# Side-chain replacements in a nanobody against an Ottowia RNA ligase family protein

The target was a 2'-5' RNA ligase family protein from Ottowia sp., possibly a single domain of it.

Target sequence: MPLPLPAPGLRRLFVCLLPHEPARHAIARLRSEWHWPAHRWWTESERLHVTVADPLYYADAELARLREGLRQLRFGPFTLRLQRAHVGGSHLVLQATPSPAFKALQAEVADLARRAHAPFWHRPGAHVTLSRDALGVAPPRLPQAIDWPVSEVCLVWLQLTPEVGRRHYEVLATCGASEALVAPAQLSFGFQ

Starting nanobody: QVQLQESGGGLVQAGGSLRLSCAGSGRTSSLILMAWFRQAPGKEREFVSSIELRVGYKVYRDSVKGRFTIARDNAANAVYLQMNSLKPEDTAVYYCAAVERETDVWYWGQGTQVTVSS

Structure prediction before any mutation:
Amino acid sequence: MPLPLPAPGLRRLFVCLLPHEPARHAIARLRSEWHWPAHRWWTESERLHVTVADPLYYADAELARLREGLRQLRFGPFTLRLQRAHVGGSHLVLQATPSPAFKALQAEVADLARRAHAPFWHRPGAHVTLSRDALGVAPPRLPQAIDWPVSEVCLVWLQLTPEVGRRHYEVLATCGASEALVAPAQLSFGFQ
Amino acid sequence: QVQLQESGGGLVQAGGSLRLSCAGSGRTSSLILMAWFRQAPGKEREFVSSIELRVGYKVYRDSVKGRFTIARDNAANAVYLQMNSLKPEDTAVYYCAAVERETDVWYWGQGTQVTVSS
């Protein structure tokens, strides 16, 4: 098998949400309480994330425009609620309840990519991958929802580290939420 | 494992055209990008054009925009590069490359020579 070589002039980038420390800790506690096969790997705590725009390859000019556009992105803070564990193929994920704020953020990032003349692609819905080594494992029960507050969006360079055979993430730009903006909320019934 | 085979290279006069083809075989269903690179003698390999296989997004090196077109053959696991208005500075060995989704492994073809005479 030929060794991978970096492609000059192209970088694999994605846009994501990183967990704050309480969410990271809650996930770690959850995984320590599950009956998990001893030799199956967990996603490293430092790599936990929710994808906003799926990884694609970008040329240097597109990267520069995306980086500048991300710094100008405007959005209000919101919270994802991770409520269900699911195993699909080899991936164990926690799925968030539907979030109008997350959908709006994905639309803003799509519009940013369009203005940057850069590609954009995403899965619908928000989730975090807890393991990529879950083939045949029944999804554990999630005893209570985990809140994941979102106050920052990151542009990340995804690198494969050949020596250890794992992905390395380098944050190239961040955009903080504006406290003055109000993110779309899930519709609820009652005193509105 | 993916194997890539280029074809279509050759000698052409300046202003002329060539069409390069790249056929993939093996485990091609997990590829996310196919690309063309080129390398002239004494120079580093440089990016020419790419196509994202899921979204169809195409990228071109500035010096070839408007002259080269990358496209995917819908009926085959193949990508081609239509090269028009060729210039002597386009002379190089052209390589097809592809990237696998899960491993980020790059696969490379053996290259095809393009020579543009003045």
């Amino acid at each position: 098998m030929p060794l991978p070589l970096p492609a000059p002039g192209l970088r694999r980038l994605f846009v994501c949400l990183l967990p704050h420390e309480p969410a990271r800790h809650a996930i770690a506690r959850l995984r320590s309480e599950w009956h998990w096969p001893a030799h199956r790997w967990w996603t490293e705590s430092e790599r936990l994330h929710v994808t906003v725009a799926d990884p694609l390859y970008y040329a240097d000019a597109e990267l520069a425009r995306l980086r500048e556009g991300l710094r100008q992105l405007r959005f209000g803070p919101f919270t994802l609620r991770l409520q269900r564990a699911h195993v699909g193929g080899s991936h164990l994920v926690l799925q968030a309840t539907p979030s109008p704020a997350f959908k709006a953020l994905q639309a803003e990032v799509a519009d940013l990519a369009r203005r940057a003349h850069a590609p954009f692609w995403h899965r619908p819905g928000a989730h975090v991958t807890l393991s990529r080594d879950a083939l045949g494992v029944a999804p554990p029960r999630l005893p209570q929802a985990i809140d994941w507050p979102v106050s920052e969006v990151c542009l990340v360079w995804l690198q494969l580290t050949p020596e250890v055979g794992r992905r390395h993430y380098e944050v190239l730009a961040t955009c903080g939420a504006s406290e003055a903006l109000v993110a779309p909320a899930q519709l609820s019934f009652g005193f509105q | 494992q993916v194997q890539l085979q280029e074809s279509g290279g050759g000698l052409v006069q300046a202003g002329g055209s060539l069409r390069l083809s790249c056929a993939g075989s093996g485990r091609t269903s997990s590829l996310i990008l196919m690309a063309w690179f080129r390398q002239a003698p004494g120079k580093e390999r440089e990016f020419v054009s790419s196509i994202e296989l899921r979204v169809g997004y195409k990228v071109y090196r500035d010096s070839v925009k408007g002259r080269f077109t990358i496209a995917r053959d819908n009926a085959a696991n193949a990508v081609y590069l239509q090269m028009n208005s060729l210039k002597p500075e386009d002379t190089a060995v052209y390589y097809c490359a592809a990237v696998e989704r899960e491993t980020d492994v790059w696969y490379w073809g053996q290259g095809t020579q393009v020579t543009v005479s003045s």

The site comprised strands carrying target Leu10, Arg12, Leu56 to Ala59 and Leu160, a helix bearing Glu62, and loops around Ala7, Trp121 and Pro162. Numbering runs sequentially along each chain, without an antibody scheme.

Every structure and binding outcome described here was computed rather than measured. Each variant was built on and compared with the reference, the best design up to that point.

## 1. Glu52 to Asp

In the nanobody's CDR2, Glu52 lay against target Leu56 and hydrogen-bonded to the backbone of target Tyr57. With Asp, predicted binding was improved, and this variant became the reference. The shorter acid only grazed Leu56, while binder Val59 reached target Ala59 and some CDR3 contacts with target Arg12 lapsed. These contacts do not readily explain the gain.

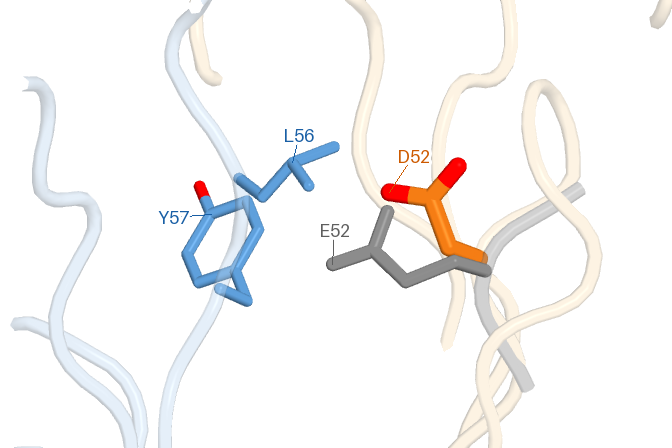
Glu52 to Asp near target Leu56 and Tyr57, with the old side chain gray, the new one orange and target residues blue. Throughout, dashed lines are the polar contacts of just the one model drawn; a bond that most other predictions lack is treated as absent in the text.

## 2. Ile32 to Arg, Ser50 to Asn, Tyr57 to Trp, Arg101 to Thr

Ile32, in CDR1, rested on target Tyr57. Ser50 brushed target Leu10, and Arg101, in CDR3, brushed target Arg12 and Arg167. The binder's own Tyr57 hydrogen-bonded to target Glu62 and the His117 backbone, and lay against Ala118 and Pro119.

The predicted effect was strongly negative, and the reference stayed. The nanobody could not be placed reliably, so no single replacement could be blamed.

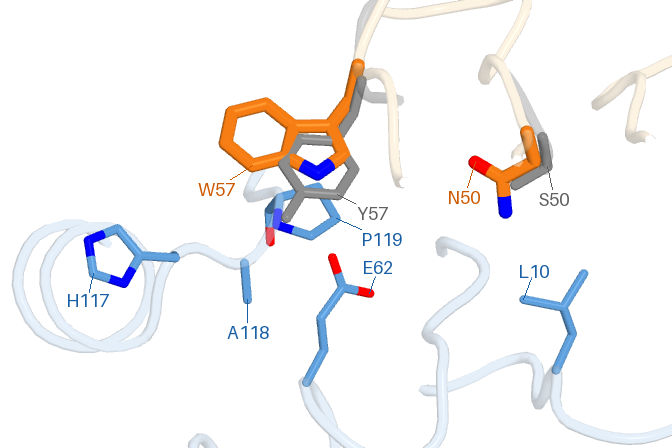
Tyr57 to Trp and Ser50 to Asn, with target Leu10, Glu62, His117 and Pro119.

## 3. Ser29 to Asp, Ile32 to Ala, Val55 to Arg, Glu100 to Asp

Ser29 and Glu100 had no lasting target contacts, whereas Ile32 touched target Tyr57 and Val55, in CDR2, touched target Trp121. The combination was predicted to be tolerated but was not kept. Ala32 lost its contact, and both aspartates stayed free. Arg55 still met Trp121, plausibly because its long hydrocarbon stem can lie along an indole ring.

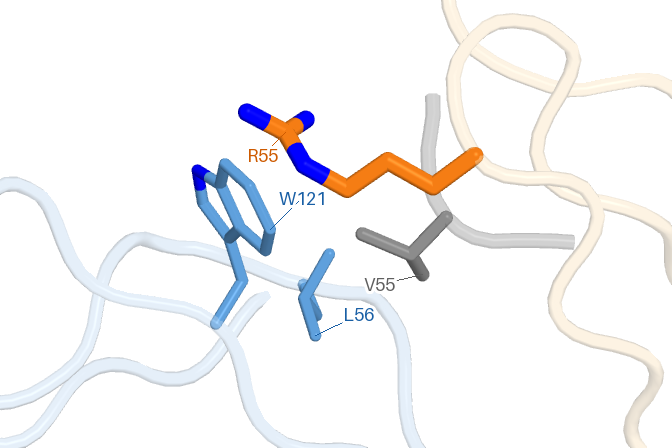
Val55 to Arg beside target Leu56 and Trp121.

## 4. Arg54 to Phe

Arg54, in CDR2, formed a salt bridge with target Asp54 and leaned on Trp121, though it also sat near the positive Arg123. Phe brought a predicted loss and was dropped. No dependable binding arrangement emerged. An aromatic ring might seem a good partner for Trp121, but it presumably could not make up for the missing charge.

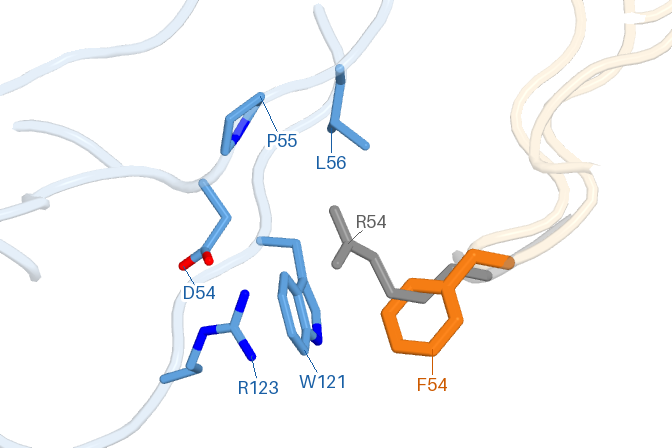
Arg54 to Phe among target Asp54, Trp121 and Arg123.

## 5. Ser50 to Gly, Val59 to Ala, Arg101 to Val, Thr103 to Leu

Binder Val59 sat against target Ala59. The others made glancing contacts: Ser50 with target Leu10, Arg101 with Arg12 and Arg167, and Thr103 with Arg167. This variant was much less likely to bind, by the model, and was discarded. Its position on the target was uncertain. Trimming Val59 may have removed useful packing, but the causes could not be separated.

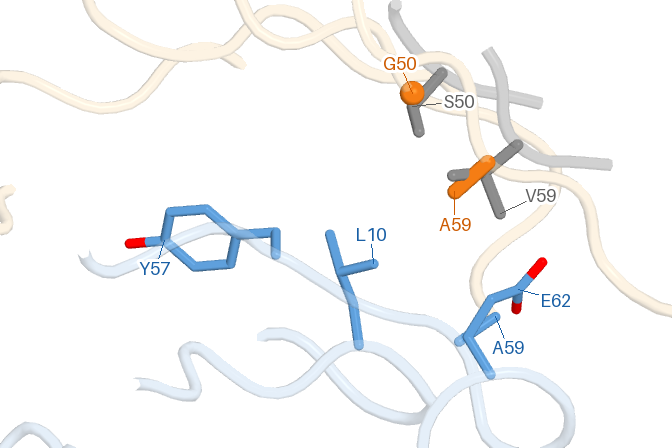
Val59 to Ala and Ser50 to Gly, with target Leu10, Ala59 and Glu62.

## 6. Ile32 to Glu

Ile32 offered a nonpolar surface to target Tyr57. Predicted binding was essentially unchanged with Glu, so Ile remained. Glu32 kept the ring contact and added a salt bridge to target Arg12, while binder Val59 lost touch with target Ala59. Surface salt bridges often earn little, since both charges must shed water to pair.

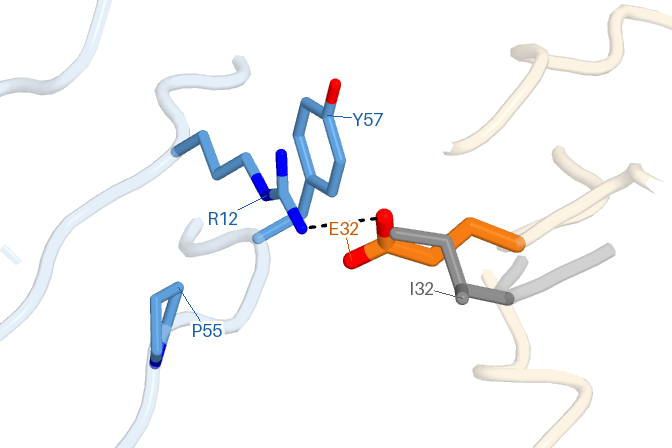
Ile32 to Glu near target Arg12 and Tyr57.

## 7. Ile32 to Phe, Arg54 to Gln

Ile32 contacted target Tyr57, and Arg54 engaged target Asp54 and Trp121. Together the replacements were predicted to be damaging, and neither was retained. Phe32 touched both Tyr57 and Arg12 of the target, but Gln54 lacked the salt bridge and hardly reached Trp121. Given variant 4, the lost charge was the likelier cause.

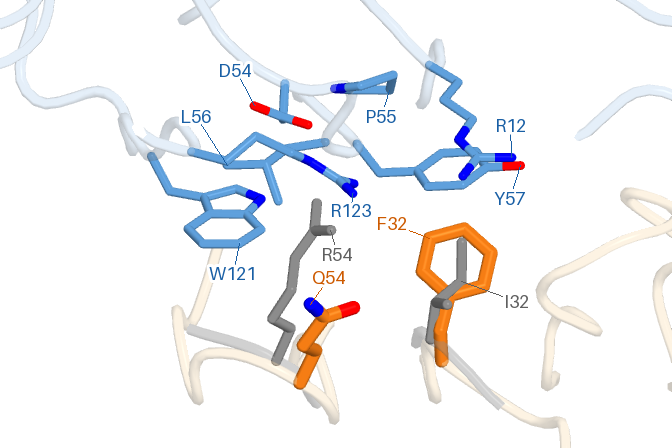
Arg54 to Gln and Ile32 to Phe, with target Arg12, Asp54, Tyr57 and Trp121.

## 8. Val55 to Leu, Tyr57 to Phe

Val55 lay on target Trp121, while binder Tyr57 made its hydrogen bonds to target Glu62 and His117 and touched Ala118 and Pro119. The pair gave a predicted gain and became the reference.

Leu55 stayed on Trp121, from which binder Arg54 withdrew. Phe57 gave up the hydrogen bonds and settled against target Leu56 and Pro119, and framework Arg45 reached target Leu3. The patch seemed to favor nonpolar packing, although neither replacement was tested alone.

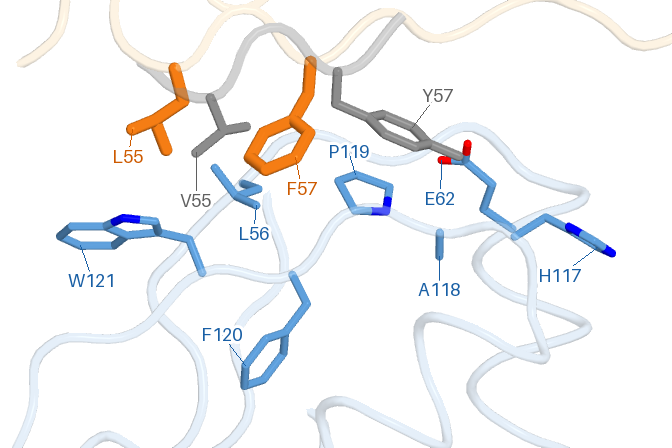
Tyr57 to Phe and Val55 to Leu, with target Leu56, Glu62, Pro119 and Trp121.

## 9. Ile32 to Gln, Trp106 to Met

Ile32 touched target Tyr57, and Trp106, in CDR3, covered target Ala7 and Leu10. Predicted binding was reduced, leaving the reference in place. Gln32 added a hydrogen bond to Tyr57, but Met106 retained only Ala7, and binder contacts with target Leu3 and Arg167 disappeared. Because position 32 had accepted Glu, losing the broad indole was the more probable explanation.

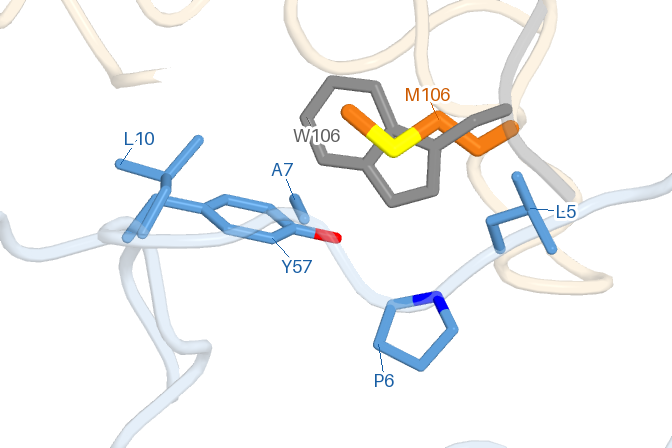
Trp106 to Met near target Ala7, Leu10 and Tyr57.

## 10. Asp52 to Ser, Arg54 to Ile

In this reference, Asp52 just skimmed target Leu56, and Arg54 skimmed Trp121. A large predicted loss followed, and the variant was set aside. Neither new residue held a contact, and binder Ile32 came off target Tyr57. The two charged residues may have supported CDR2's shape or the overall electrostatic fit, which direct contacts would not reveal.

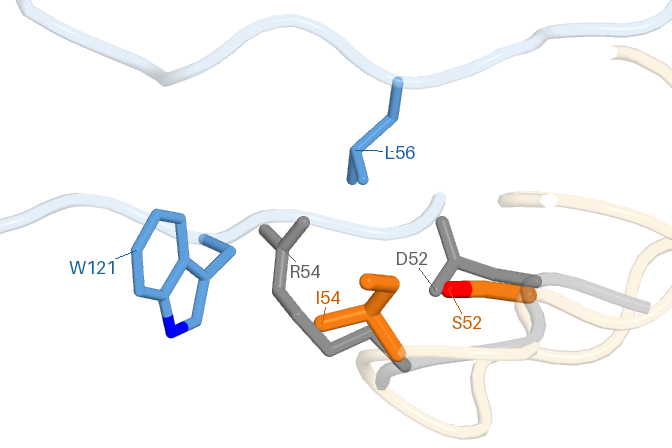
Arg54 to Ile and Asp52 to Ser, with target Leu56 and Trp121.

## 11. Leu55 to Thr

Leu55 rested against target Trp121. Thr had a negative predicted effect, so Leu stayed. Thr55 still touched the ring, but neighboring Phe57 lost target Leu56, and Arg45 lost target Leu3. A short, hydroxyl-bearing side chain probably offered less hydrocarbon surface than Val, Leu or the stem of Arg.

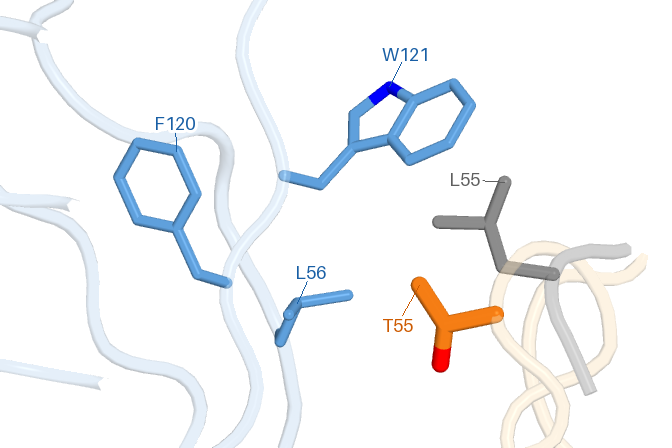
Leu55 to Thr beside target Leu56, Phe120 and Trp121.

## 12. Arg54 to Lys, Val59 to Ile, Arg101 to Lys, Val105 to Arg

Arg54 lightly touched target Trp121, and Val59 met target Ala59 and Glu62. The Arg101 backbone hydrogen-bonded to target Arg167, while Val105, in CDR3, had no regular partner. The set was predicted to be advantageous and became the reference.

Ile59 extended its packing to target Tyr58, the Lys101 backbone bonded to target Arg12, and Arg105 grazed target Leu3. Lys54 made no persistent contact but preserved the positive charge. Fuller packing at 59 may have helped, though the credit could not be divided.

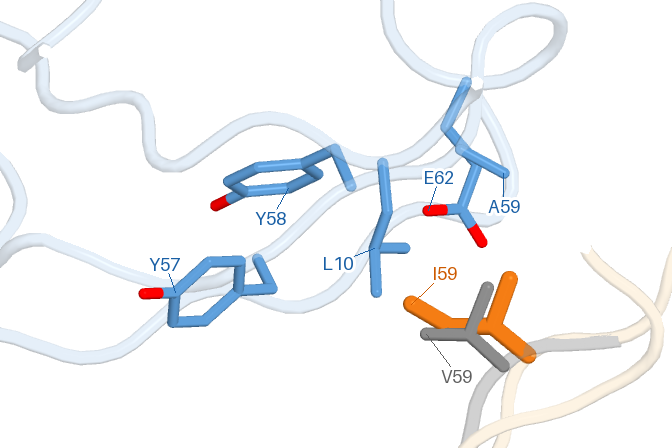
Val59 to Ile near target Tyr58, Ala59 and Glu62.

## 13. Trp106 to Tyr

Trp106 now spanned target Ala7 and Tyr57. Tyr was predicted to be severely damaging and was not adopted. It reached only Ala7, and binder Asp104 left target Leu160 and hydrogen-bonded to target Tyr57. As with Met, the smaller side chain apparently could not bridge the target's N-terminal loop and the adjacent strands.

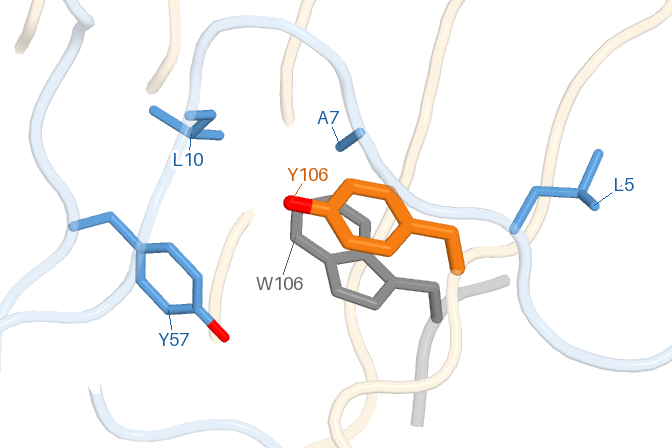
Trp106 to Tyr among target Ala7, Leu10 and Tyr57.

## 14. Ile32 to Val

Ile32 still lay against target Tyr57. Val left predicted binding about the same, and the reference kept Ile. Val32 made only faint contact with the ring, while Trp106 picked up target Leu10. Close packing at position 32 again appeared dispensable.

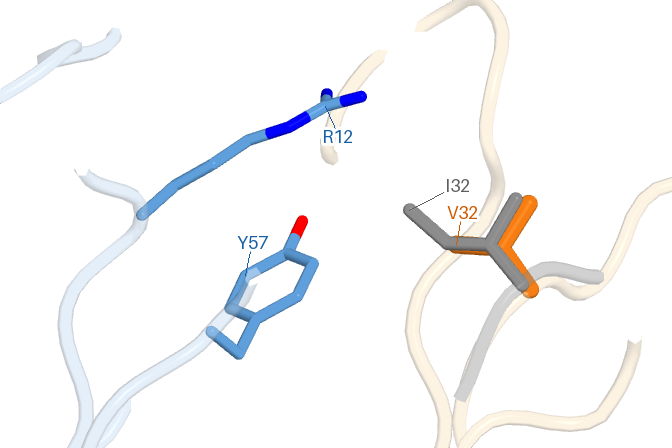
Ile32 to Val near target Arg12 and Tyr57.

## 15. Asp104 to Gly

Asp104, in CDR3, formed salt bridges with target Arg12 and Arg167 and touched Leu160. The predicted effect of Gly was positive, making this the reference. Gly104 only brushed target Leu160 and Pro162, but Arg105 now lay against Pro162 and Trp106 gained target Leu10. Glycine's small size and flexible backbone may have let its neighbors seat better, outweighing the lost salt bridges.

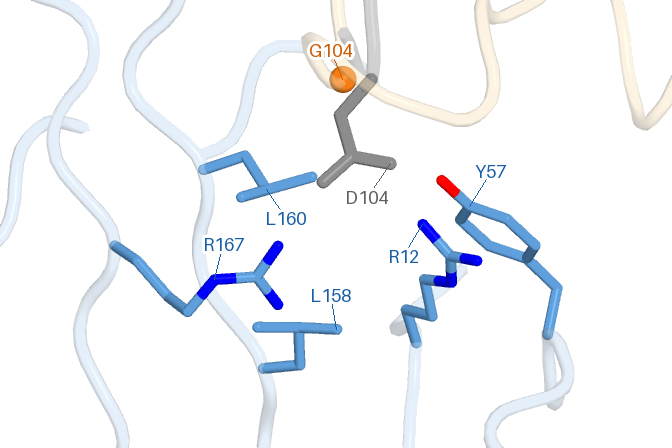
Asp104 to Gly with target Arg12, Leu160 and Arg167.

## What the predictions favor at this site

Variant 15 was the best design overall, with a confidently modelled interface and predicted binding greatly improved over the start. It carried Asp52, Lys54, Leu55, Phe57, Ile59, Lys101, Gly104 and Arg105.

Final nanobody: QVQLQESGGGLVQAGGSLRLSCAGSGRTSSLILMAWFRQAPGKEREFVSSIDLKLGFKIYRDSVKGRFTIARDNAANAVYLQMNSLKPEDTAVYYCAAVEKETGRWYWGQGTQVTVSS

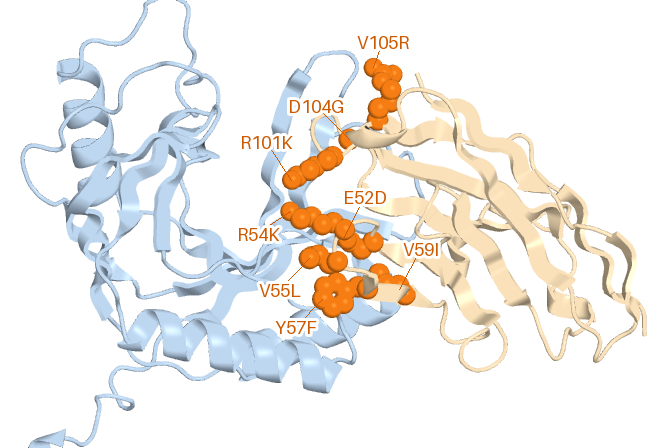
The final complex, with the target pale blue, the nanobody pale orange and side chains differing from the start as orange spheres.

The predictions favored a largely nonpolar interface. Binder Trp106 covered target Pro6, Ala7, Leu10 and Tyr57, flanked by framework Phe37, Phe47 and Trp108. Binder Leu33, Val99 and the more permissive Ile32 surrounded target Tyr57.

In CDR2, the preferred side chains were Leu55 against target Trp121, Phe57 against Leu56 and Pro119, and Ile59 against Glu62, the last two tested only in combinations. Asp was favored over Glu at 52, and a positive residue at 54, even without direct contact. In CDR3, the model preferred Gly104, with Arg105 beside target Pro162 and the Lys101 backbone bonded to target Arg12.

The predictions argued against shrinking Trp106, neutralizing position 54 or placing a small polar residue at 55. They also cautioned against valuing salt bridges for their own sake: adding one at 32 brought no predicted gain, and the best design had given up those at 104.